Scientist: The target is a DNA starvation/stationary phase protection protein from Paenibacillus, and the starting design is a 78-residue minibinder.

Target: MTTMTAMTTNQHLIKLTADWNVFSMKLRHYHWNVKGPHFYTLHAKFEELYNEAGQYVDEFAERVLALGGKPIGTYGETLQETRLKEASGKESSEEMVAAIREDFLQMVAFLQEGIETAQQENDEPTADMLIGTQGNLQKHIWMLGAFLDA

Starting design: SKEDKEKEKKIIYIWMVGELLGFLEKAIRDSNDPELIKIKKEAVKMNPEKAKKLVKELSKELKKKSPKYYNKFLKKMQ

Predicted structure:
Amino acid sequence: MTTMTAMTTNQHLIKLTADWNVFSMKLRHYHWNVKGPHFYTLHAKFEELYNEAGQYVDEFAERVLALGGKPIGTYGETLQETRLKEASGKESSEEMVAAIREDFLQMVAFLQEGIETAQQENDEPTADMLIGTQGNLQKHIWMLGAFLDA
Amino acid sequence: SKEDKEKEKKIIYIWMVGELLGFLEKAIRDSNDPELIKIKKEAVKMNPEKAKKLVKELSKELKKKSPKYYNKFLKKMQ
């Protein structure tokens, strides 16, 4: 494996673990700060999503360990490895939803890269895990897009 | 306002469609049923204005084709 040409399955999982951590913190921030006429549904939805993101942090970090790697364990490492942007702190409720949907779109693409890598390495358990995650995120993308169009 | 409350109800139905699509995807992964694949593809194209109708249609098809995931959907909606 070369660091310039392709990442290993383990490297994909490490970066995704970081992405989940940043995503979870962003969702907590939005959960605390959302205002407006849709407060109750968004407040609850952001909480559901940050709990789900926390479960993915554990699942992905544990898969890193299962493959013999070392999961990230600090905020510094998380910020260095993540490909997602932190919240600005100034988002409107609609901008919060749009930002989360965009993050999900990015993560679906990251998951696709991980799936292909895991399949090339004959790591079917990791590929299956990533495929299931990708399908779950695609439902969120639809739902948030429908909210924005509504 | 009245307009805000009507939009809120529409958003609730949209969330329900999202959950049904998620369980439909799991049913597709279990079976590779081409009818379920077709139902999902048609559902994602439907106008969000019709979310209430879509909840009814997807619930009916999921119940018929995968009672296991339909029951999980009902439990999650509690």
């Amino acid at each position: 494996m070369t660091t310039m040409t392709a990442m290993t399955t383990n490297q994909h999982l490490i970066k995704l673990t970081a992405d989940w951590n940043v995503f979870s913190m962003k969702l907590r921030h939005y959960h605390w700060n959302v205002k407006g006429p849709h407060f109750y549904t968004l407040h609850a939805k952001f909480e559901e999503l940050y709990n789900e993101a926390g479960q993915y942090v554990d699942e992905f970090a544990e898969r890193v360990l299962a493959l013999g790697g070392k999961p990230i364990g600090t905020y510094g490492e998380t910020l260095q490895e993540t490909r997602l942007k932190e919240a600005s702190g100034k988002e409107s409720s609609e901008e919060m939803v749009a930002a989360i949907r965009e993050d999900f779109l990015q993560m679906v693409a990251f998951l696709q890269e991980g799936i292909e890598t895991a399949q090339q390495e004959n790591d079917e358990p990791t590929a299956d895990m990533l495929i299931g995650t990708q399908g779950n995120l695609q439902k969120h993308i639809w739902m948030l897009g429908a909210f924005l169009d509504a | 306002s009245k307009e805000d409350k009507e939009k809120e109800k529409k958003i609730i139905y949209i969330w329900m469609v999202g959950e049904l699509l998620g369980f439909l995807e799991k049913a597709i992964r279990d079976s590779n049923d081409p009818e379920l694949i077709k139902i999902k593809k048609e559902a994602v194209k439907m106008n969000p204005e019709k979310a209430k109708k879509l909840v009814k249609e997807l619930s009916k098809e999921l119940k018929k084709k995968s009672p296991k995931y339909y029951n999980k959907f009902l439990k999650k909606m509690q």

What is the site like?

Colleague: It is mostly helical, combining the target's hydrophobic W142, M143, A146 and F147 with polar T41 and charged K45, E48 and K139. Its loops contribute P37, H38 and A150. All structures and outcomes here are computed predictions, with no binding measurements behind them.

Scientist: Each trial edits the baseline, the best binder so far. Following E8L+V44F, how does the design compare with it?

Colleague: It is predicted to bind worse. In the baseline, E8 on the first helix hydrogen-bonds to the target's H38, and V44, in a loop, bonds through its backbone to the target's W142. Leucine's side chain cannot hydrogen-bond, which may matter, but the variant has no reliable pose and the edits are not separated.

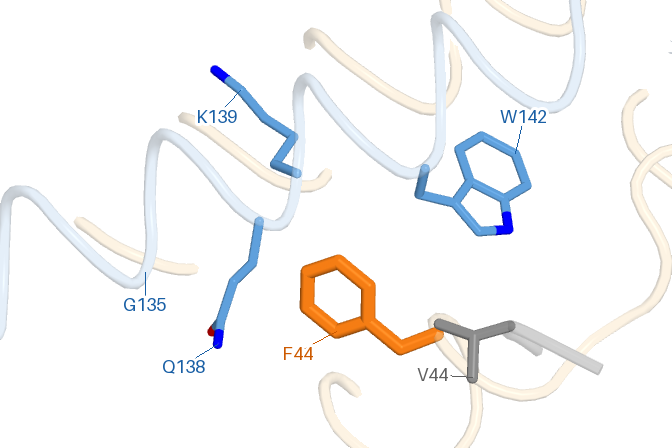
V44F near the target's Q138, K139 and W142, with the old side chain gray, the new one orange and target residues blue. Only one of the repeated predictions is pictured each time, with dashes for its possible hydrogen bonds; some don't hold up in repeat predictions, and the text doesn't count them.

Scientist: Does E8A weaken or strengthen binding?

Colleague: It weakens predicted binding, and the binder's placement becomes uncertain. Alanine removes the carboxylate that bonds to the target's H38. Since this edit comes alone, it suggests that the polar contact helps hold the helix in place.

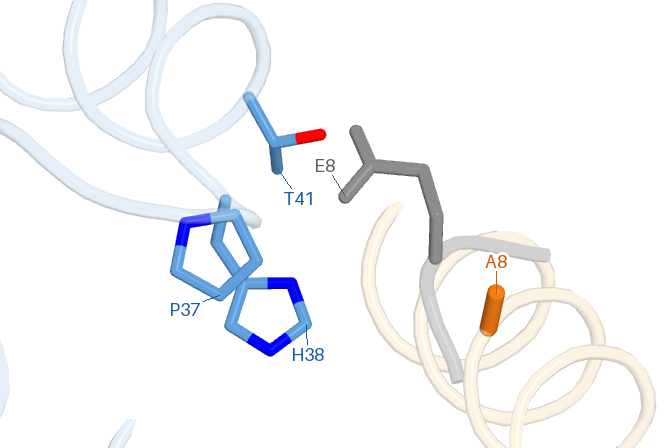
E8A beside the target's P37, H38 and T41.

Scientist: Should K7Y+I14W+W15A be avoided?

Colleague: Yes, predicted binding drops, with no dependable pose. All lie in the first helix. K7 touches the target's H38 and bonds to its A150 backbone, I14 rests on its W142 and A146, and W15 spans its T41, K45, M143, L144 and F147. Losing that broad tryptophan surface is a plausible cause, though the other edits could contribute.

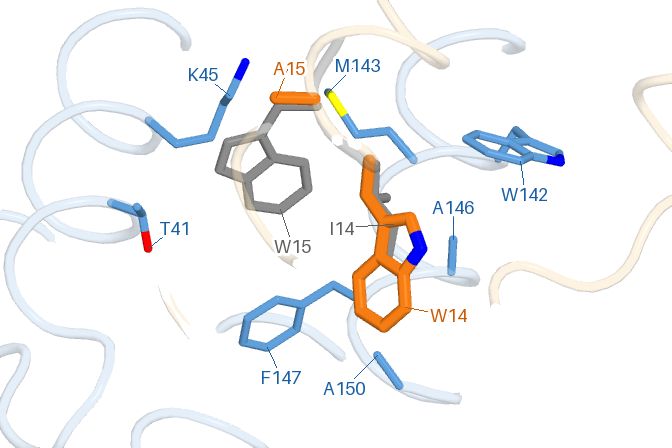
I14W+W15A laid onto the earlier design's pose, near the target's W142, M143 and F147.

Scientist: How does I14Q+V17K+R29Q compare with the baseline?

Colleague: Its computed binding is worse, and its position is unresolved. The binder's I14 and V17 both lie against the target's W142, while R29, farther along the helix, only grazes the target's G132. Polar glutamine and charged lysine may cover the tryptophan ring less well than the hydrophobic originals.

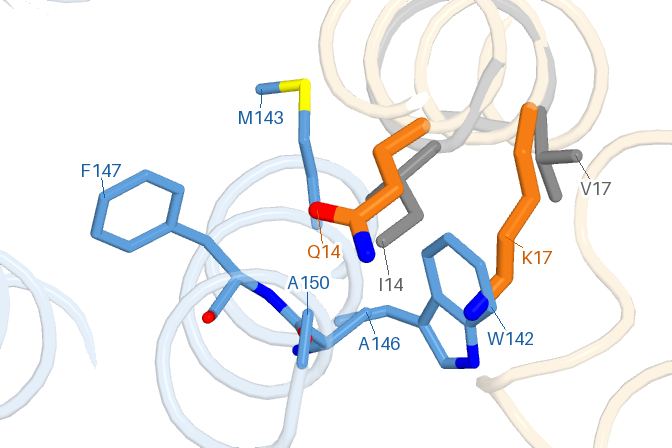
I14Q+V17K laid onto the earlier design's pose, near the target's W142 and A146.

Scientist: Is binding weaker or stronger with V17F+K76L?

Colleague: Weaker, in the prediction. Phenylalanine adds bulk where V17 meets the target's W142, and leucine removes the charge with which K76, on the fourth helix, forms a salt bridge to the target's E48. Without a trustworthy pose, crowding and the lost charge both remain possible explanations.

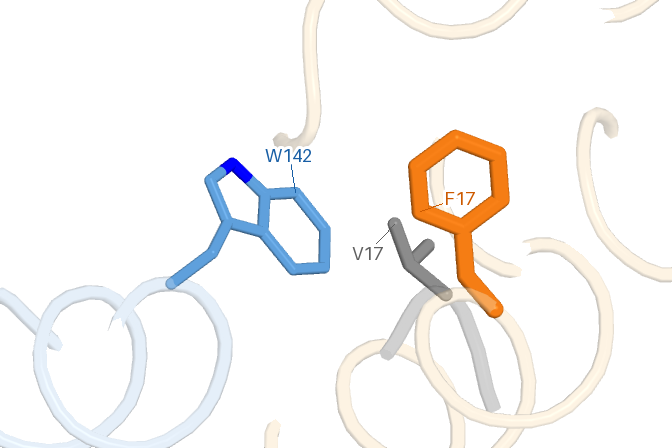
V17F beside the target's W142.

Scientist: Is I14S an edit to avoid?

Colleague: Yes, binding is expected to fall, and no clear placement emerges. Serine is small and polar, so it probably cannot replace isoleucine's hydrophobic contact with the target's W142 and A146. This time the loss belongs to position 14 alone.

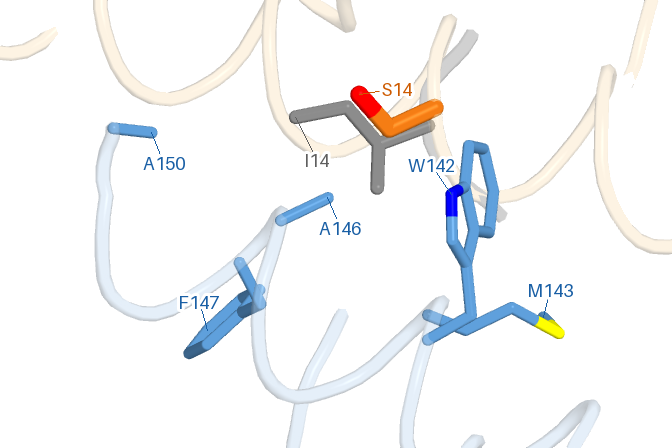
I14S near the target's W142, M143 and A146.

Scientist: How does I11L+I14M fare against the baseline?

Colleague: It is modelled to bind worse, with an uncertain pose. I11 sits against the target's H38 and F147, one helical turn from I14. Both replacements stay hydrophobic but lose isoleucine's branch near the backbone, so shape may matter at one or both positions.

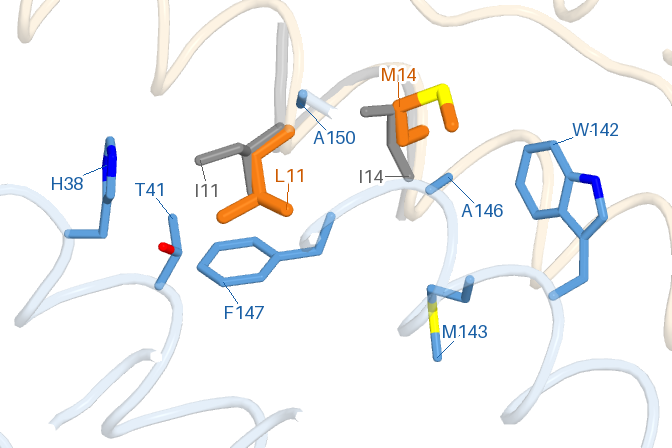
I11L+I14M laid onto the earlier design's pose, near the target's H38, W142 and F147.

Scientist: Does K10H+L21E+V44A strengthen or weaken binding?

Colleague: It weakens predicted binding. In the baseline, K10 touches the target's A150, L21 lies on its W142, and V44 bonds to that same tryptophan. Alanine keeps the backbone atoms for that bond, whereas glutamate brings charge to a hydrophobic contact. That makes L21E a suspect, though there is no firm pose to check.

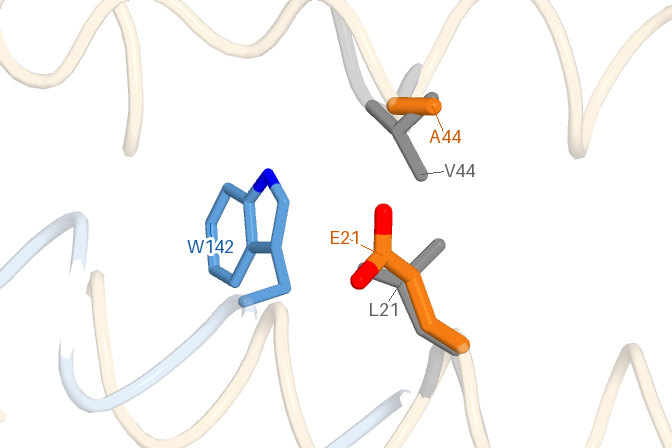
L21E+V44A laid onto the earlier design's pose, beside the target's W142.

Scientist: Should we steer clear of E8K+G18F+A43M?

Colleague: Yes, computed binding falls, and the binder has no settled position. Lysine reverses the charge facing the target's H38. G18 just brushes the target's K139, W142 and M143, where a phenylalanine ring may not fit. A43, on the second helix, has no steady target contact.

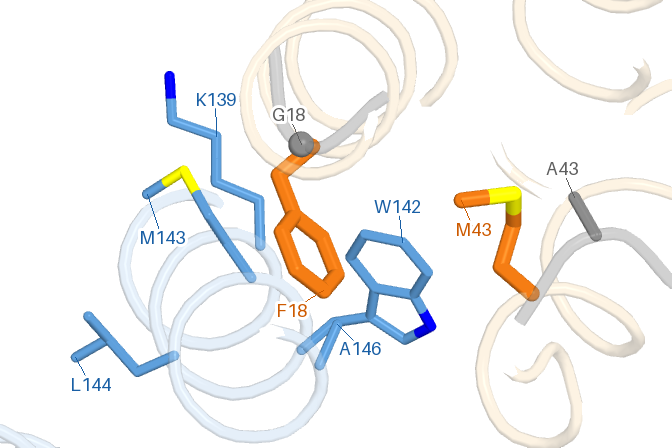
G18F+A43M laid onto the earlier design's pose, near the target's K139, W142 and M143.

Scientist: Where does K10E+I11K+E19L stand relative to the baseline?

Colleague: It is predicted to bind worse, with no reliable placement. The edits reverse the charge beside the target's A150 and put a charge against its F147. E19, also on the first helix, gives up a salt bridge to the target's K45. Any relief from removing E19's like charge near the target's E48 seems insufficient.

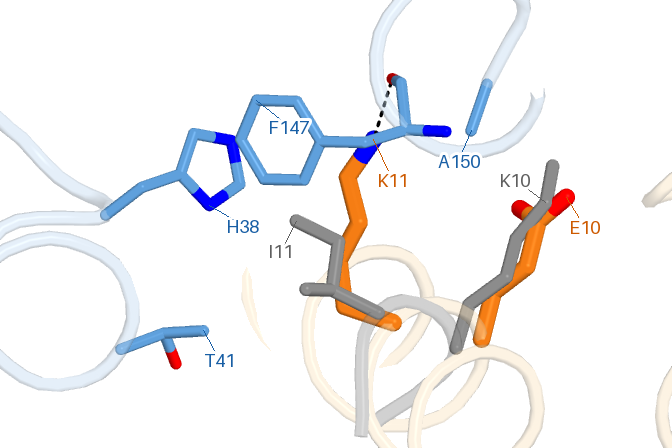
K10E+I11K near the target's H38, F147 and A150.

Scientist: Does E8D weaken or strengthen binding?

Colleague: It strengthens predicted binding and becomes the baseline. Aspartate keeps the hydrogen bond to the target's H38, and the binder's I11 gains contact with the target's T41. The same charge on a shorter side chain may let the helix sit more snugly.

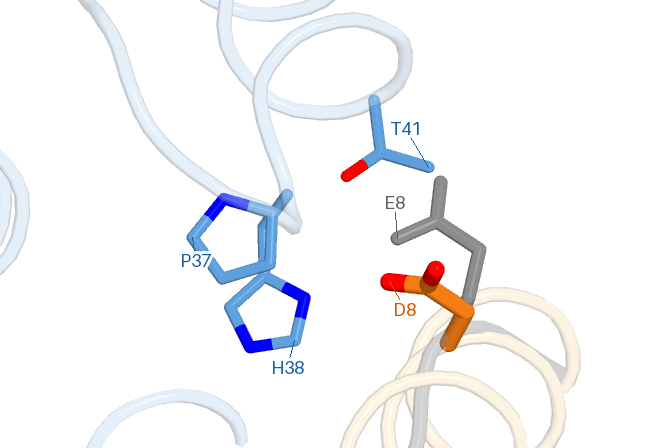
E8D beside the target's P37, H38 and T41.

Scientist: Should K10G+I11L be avoided?

Colleague: Yes, predicted binding drops sharply, and the pose becomes unreliable. Glycine removes the side chain touching the target's A150 and tends to destabilize helices. Leucine reshapes I11's contact with the target's H38, T41 and F147. I11L has now appeared in two losing variants, but never alone.

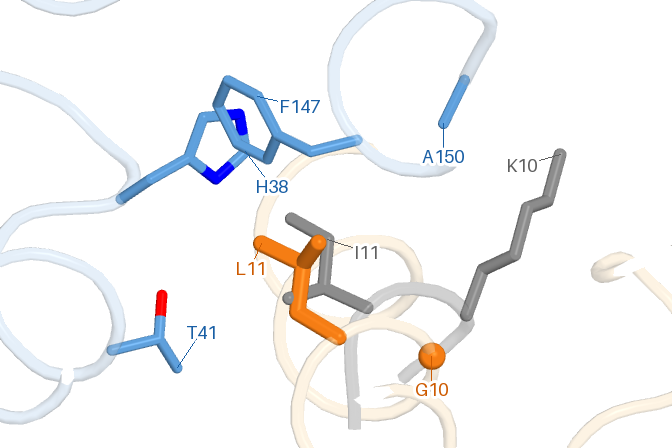
K10G+I11L near the target's H38, T41, F147 and A150.

Scientist: With V44F+N47P, how does the binder compare?

Colleague: It is predicted to bind better, and both loop edits carry forward. Position 44 trades its backbone bond to the target's W142 for contact with the target's K139, whose long aliphatic stem can suit an aromatic ring. Neither N47 nor P47 steadily touches the target, though proline may stiffen the loop. The binder's R29 settles against the target's G132, while E19 loses a salt bridge to K139. V44F was also in the losing variant with E8L, so its value may depend on the accompanying edits.

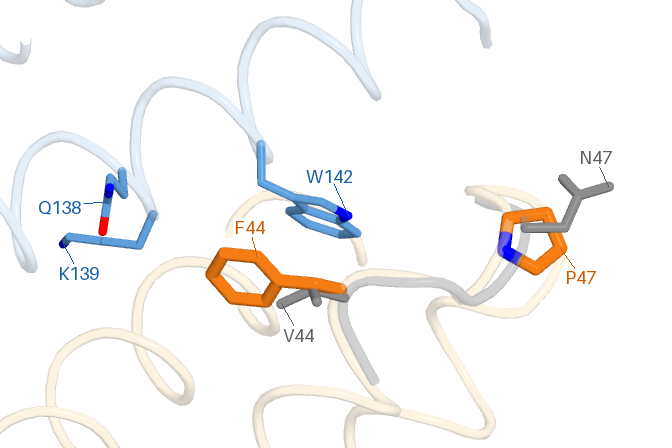
V44F+N47P near the target's Q138, K139 and W142.

Scientist: Is binding stronger or weaker with A27Q+I39L+K40A?

Colleague: Much stronger, by prediction, and this is the new baseline. Position 27 is in the first helix, 39 and 40 in the second, and none steadily contacts the target before or after. Elsewhere, the binder's D4 gains contact with the target's P37 and H38, and K7 bonds to its F147 backbone. K10 leaves the target's A150, and I11 leaves its H38 and T41. The edits may shift the helices indirectly, but the contacts do not explain which is responsible.

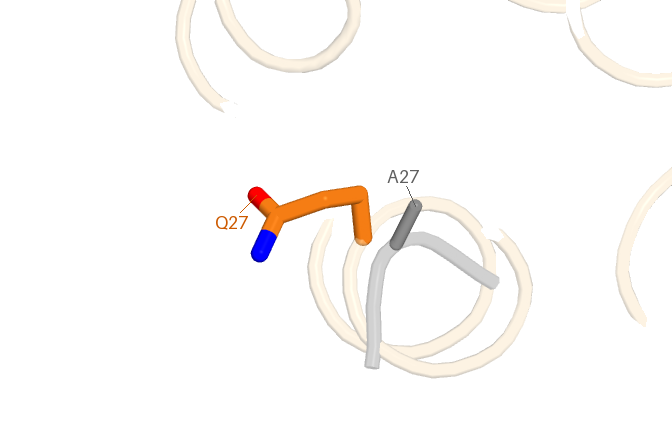
A27Q, with no target residue close enough to be drawn.

Scientist: Is I11T+M46K+A51T something to avoid?

Colleague: Yes, modelled binding falls steeply, leaving no credible pose. I11 now lies against the target's A146, F147 and A150, and threonine offers less hydrophobic surface there. The loop's M46 bonds through its backbone to the target's W142, which A51 on the third helix also touches. Extra polarity at these contacts may be the problem.

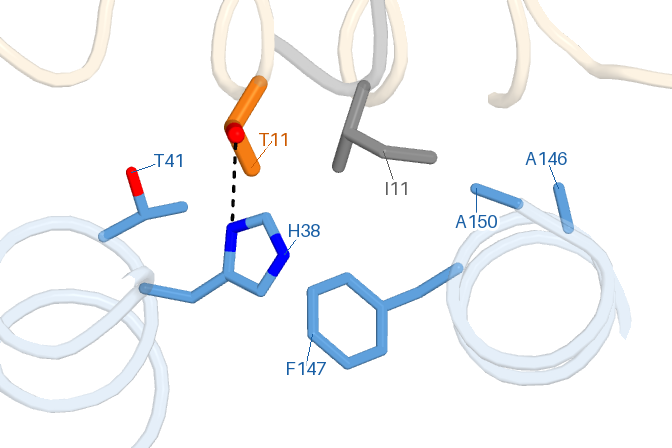
I11T near the target's A146, F147 and A150.

Scientist: How does K7T+P48I compare with the baseline?

Colleague: It is predicted to bind far worse. Threonine still touches the target's H38 but loses lysine's contacts and hydrogen bonds with the target's F147 and A150. I48, on the third helix, meets the target's W142 and A146 just as proline does. The binder's D4 also loses H38, and I11 loses A146. The contacts point toward lysine's lost reach, although K7T is not tested alone.

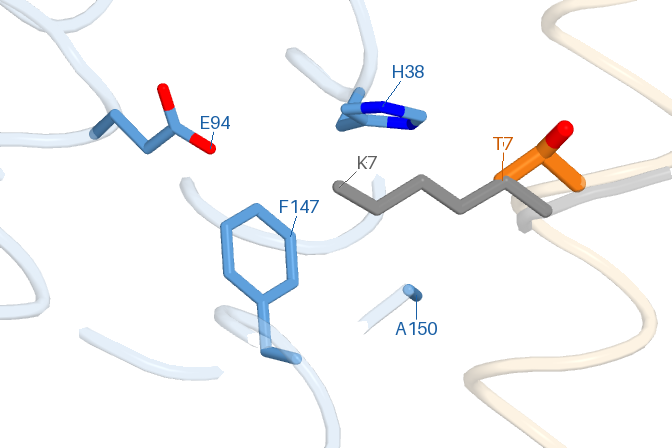
K7T near the target's H38, F147 and A150.

Scientist: Does I14V+R29L+F44L weaken or strengthen binding?

Colleague: It greatly weakens predicted binding, and the placement is uncertain. Valine shortens the side chain on the target's W142, and leucine replaces the ring lying against its Q138, K139 and W142. R29 only skims the target's G132, so reduced coverage around the tryptophan seems the likelier cause.

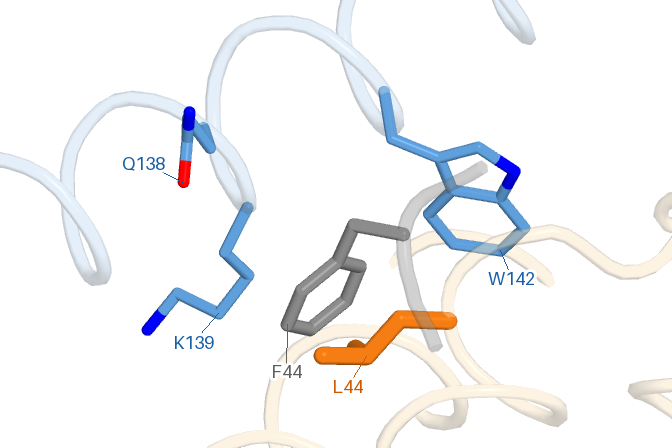
F44L beside the target's Q138, K139 and W142.

Scientist: Which design is best overall?

Colleague: The one carrying E8D+A27Q+I39L+K40A+V44F+N47P. It is predicted to bind far better than the start, with a confidently modelled interface.

Final design: SKEDKEKDKKIIYIWMVGELLGFLEKQIRDSNDPELIKLAKEAFKMPPEKAKKLVKELSKELKKKSPKYYNKFLKKMQ

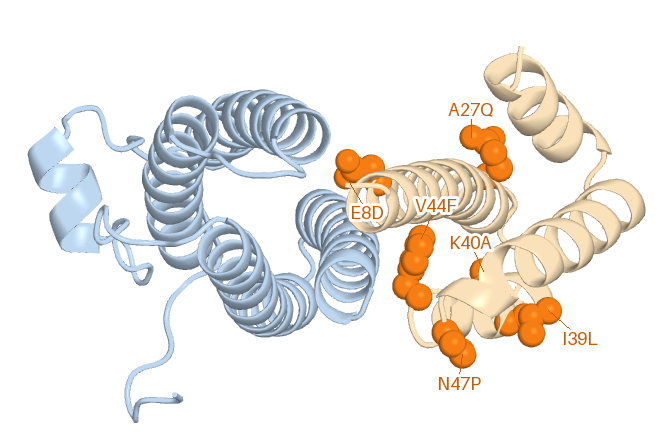
The final complex, with the target pale blue, the binder pale orange and side chains that differ from the start as orange spheres.

Scientist: So what does this target want from a binder?

Colleague: The predictions favor hydrophobic cover around the target's W142, supplied by the binder's I14, F44, P48 and A51, with a backbone hydrogen bond from M46. The large ring of W15 spans the target's T41, K45, M143 and F147, and branched I11 fits against its A146, F147 and A150.

They also favor polar anchors nearby. Short, acidic D8 bonds to the target's H38 and T41, long K7 reaches the backbone of its F147 and A150, and D4 rests by its P37 and H38. E19 pairs with the target's K139 in the final model, although it remains near the like-charged E48.

The clearest things to avoid are removing the acid at binder position 8 and putting a small polar residue at 14. Combined edits also caution against shortening K7, reshaping I11, shrinking W15 or F44, and adding charge to hydrophobic contacts. Positions without target contact deserve attention too, since edits at 27, 39 and 40 together give a large predicted gain.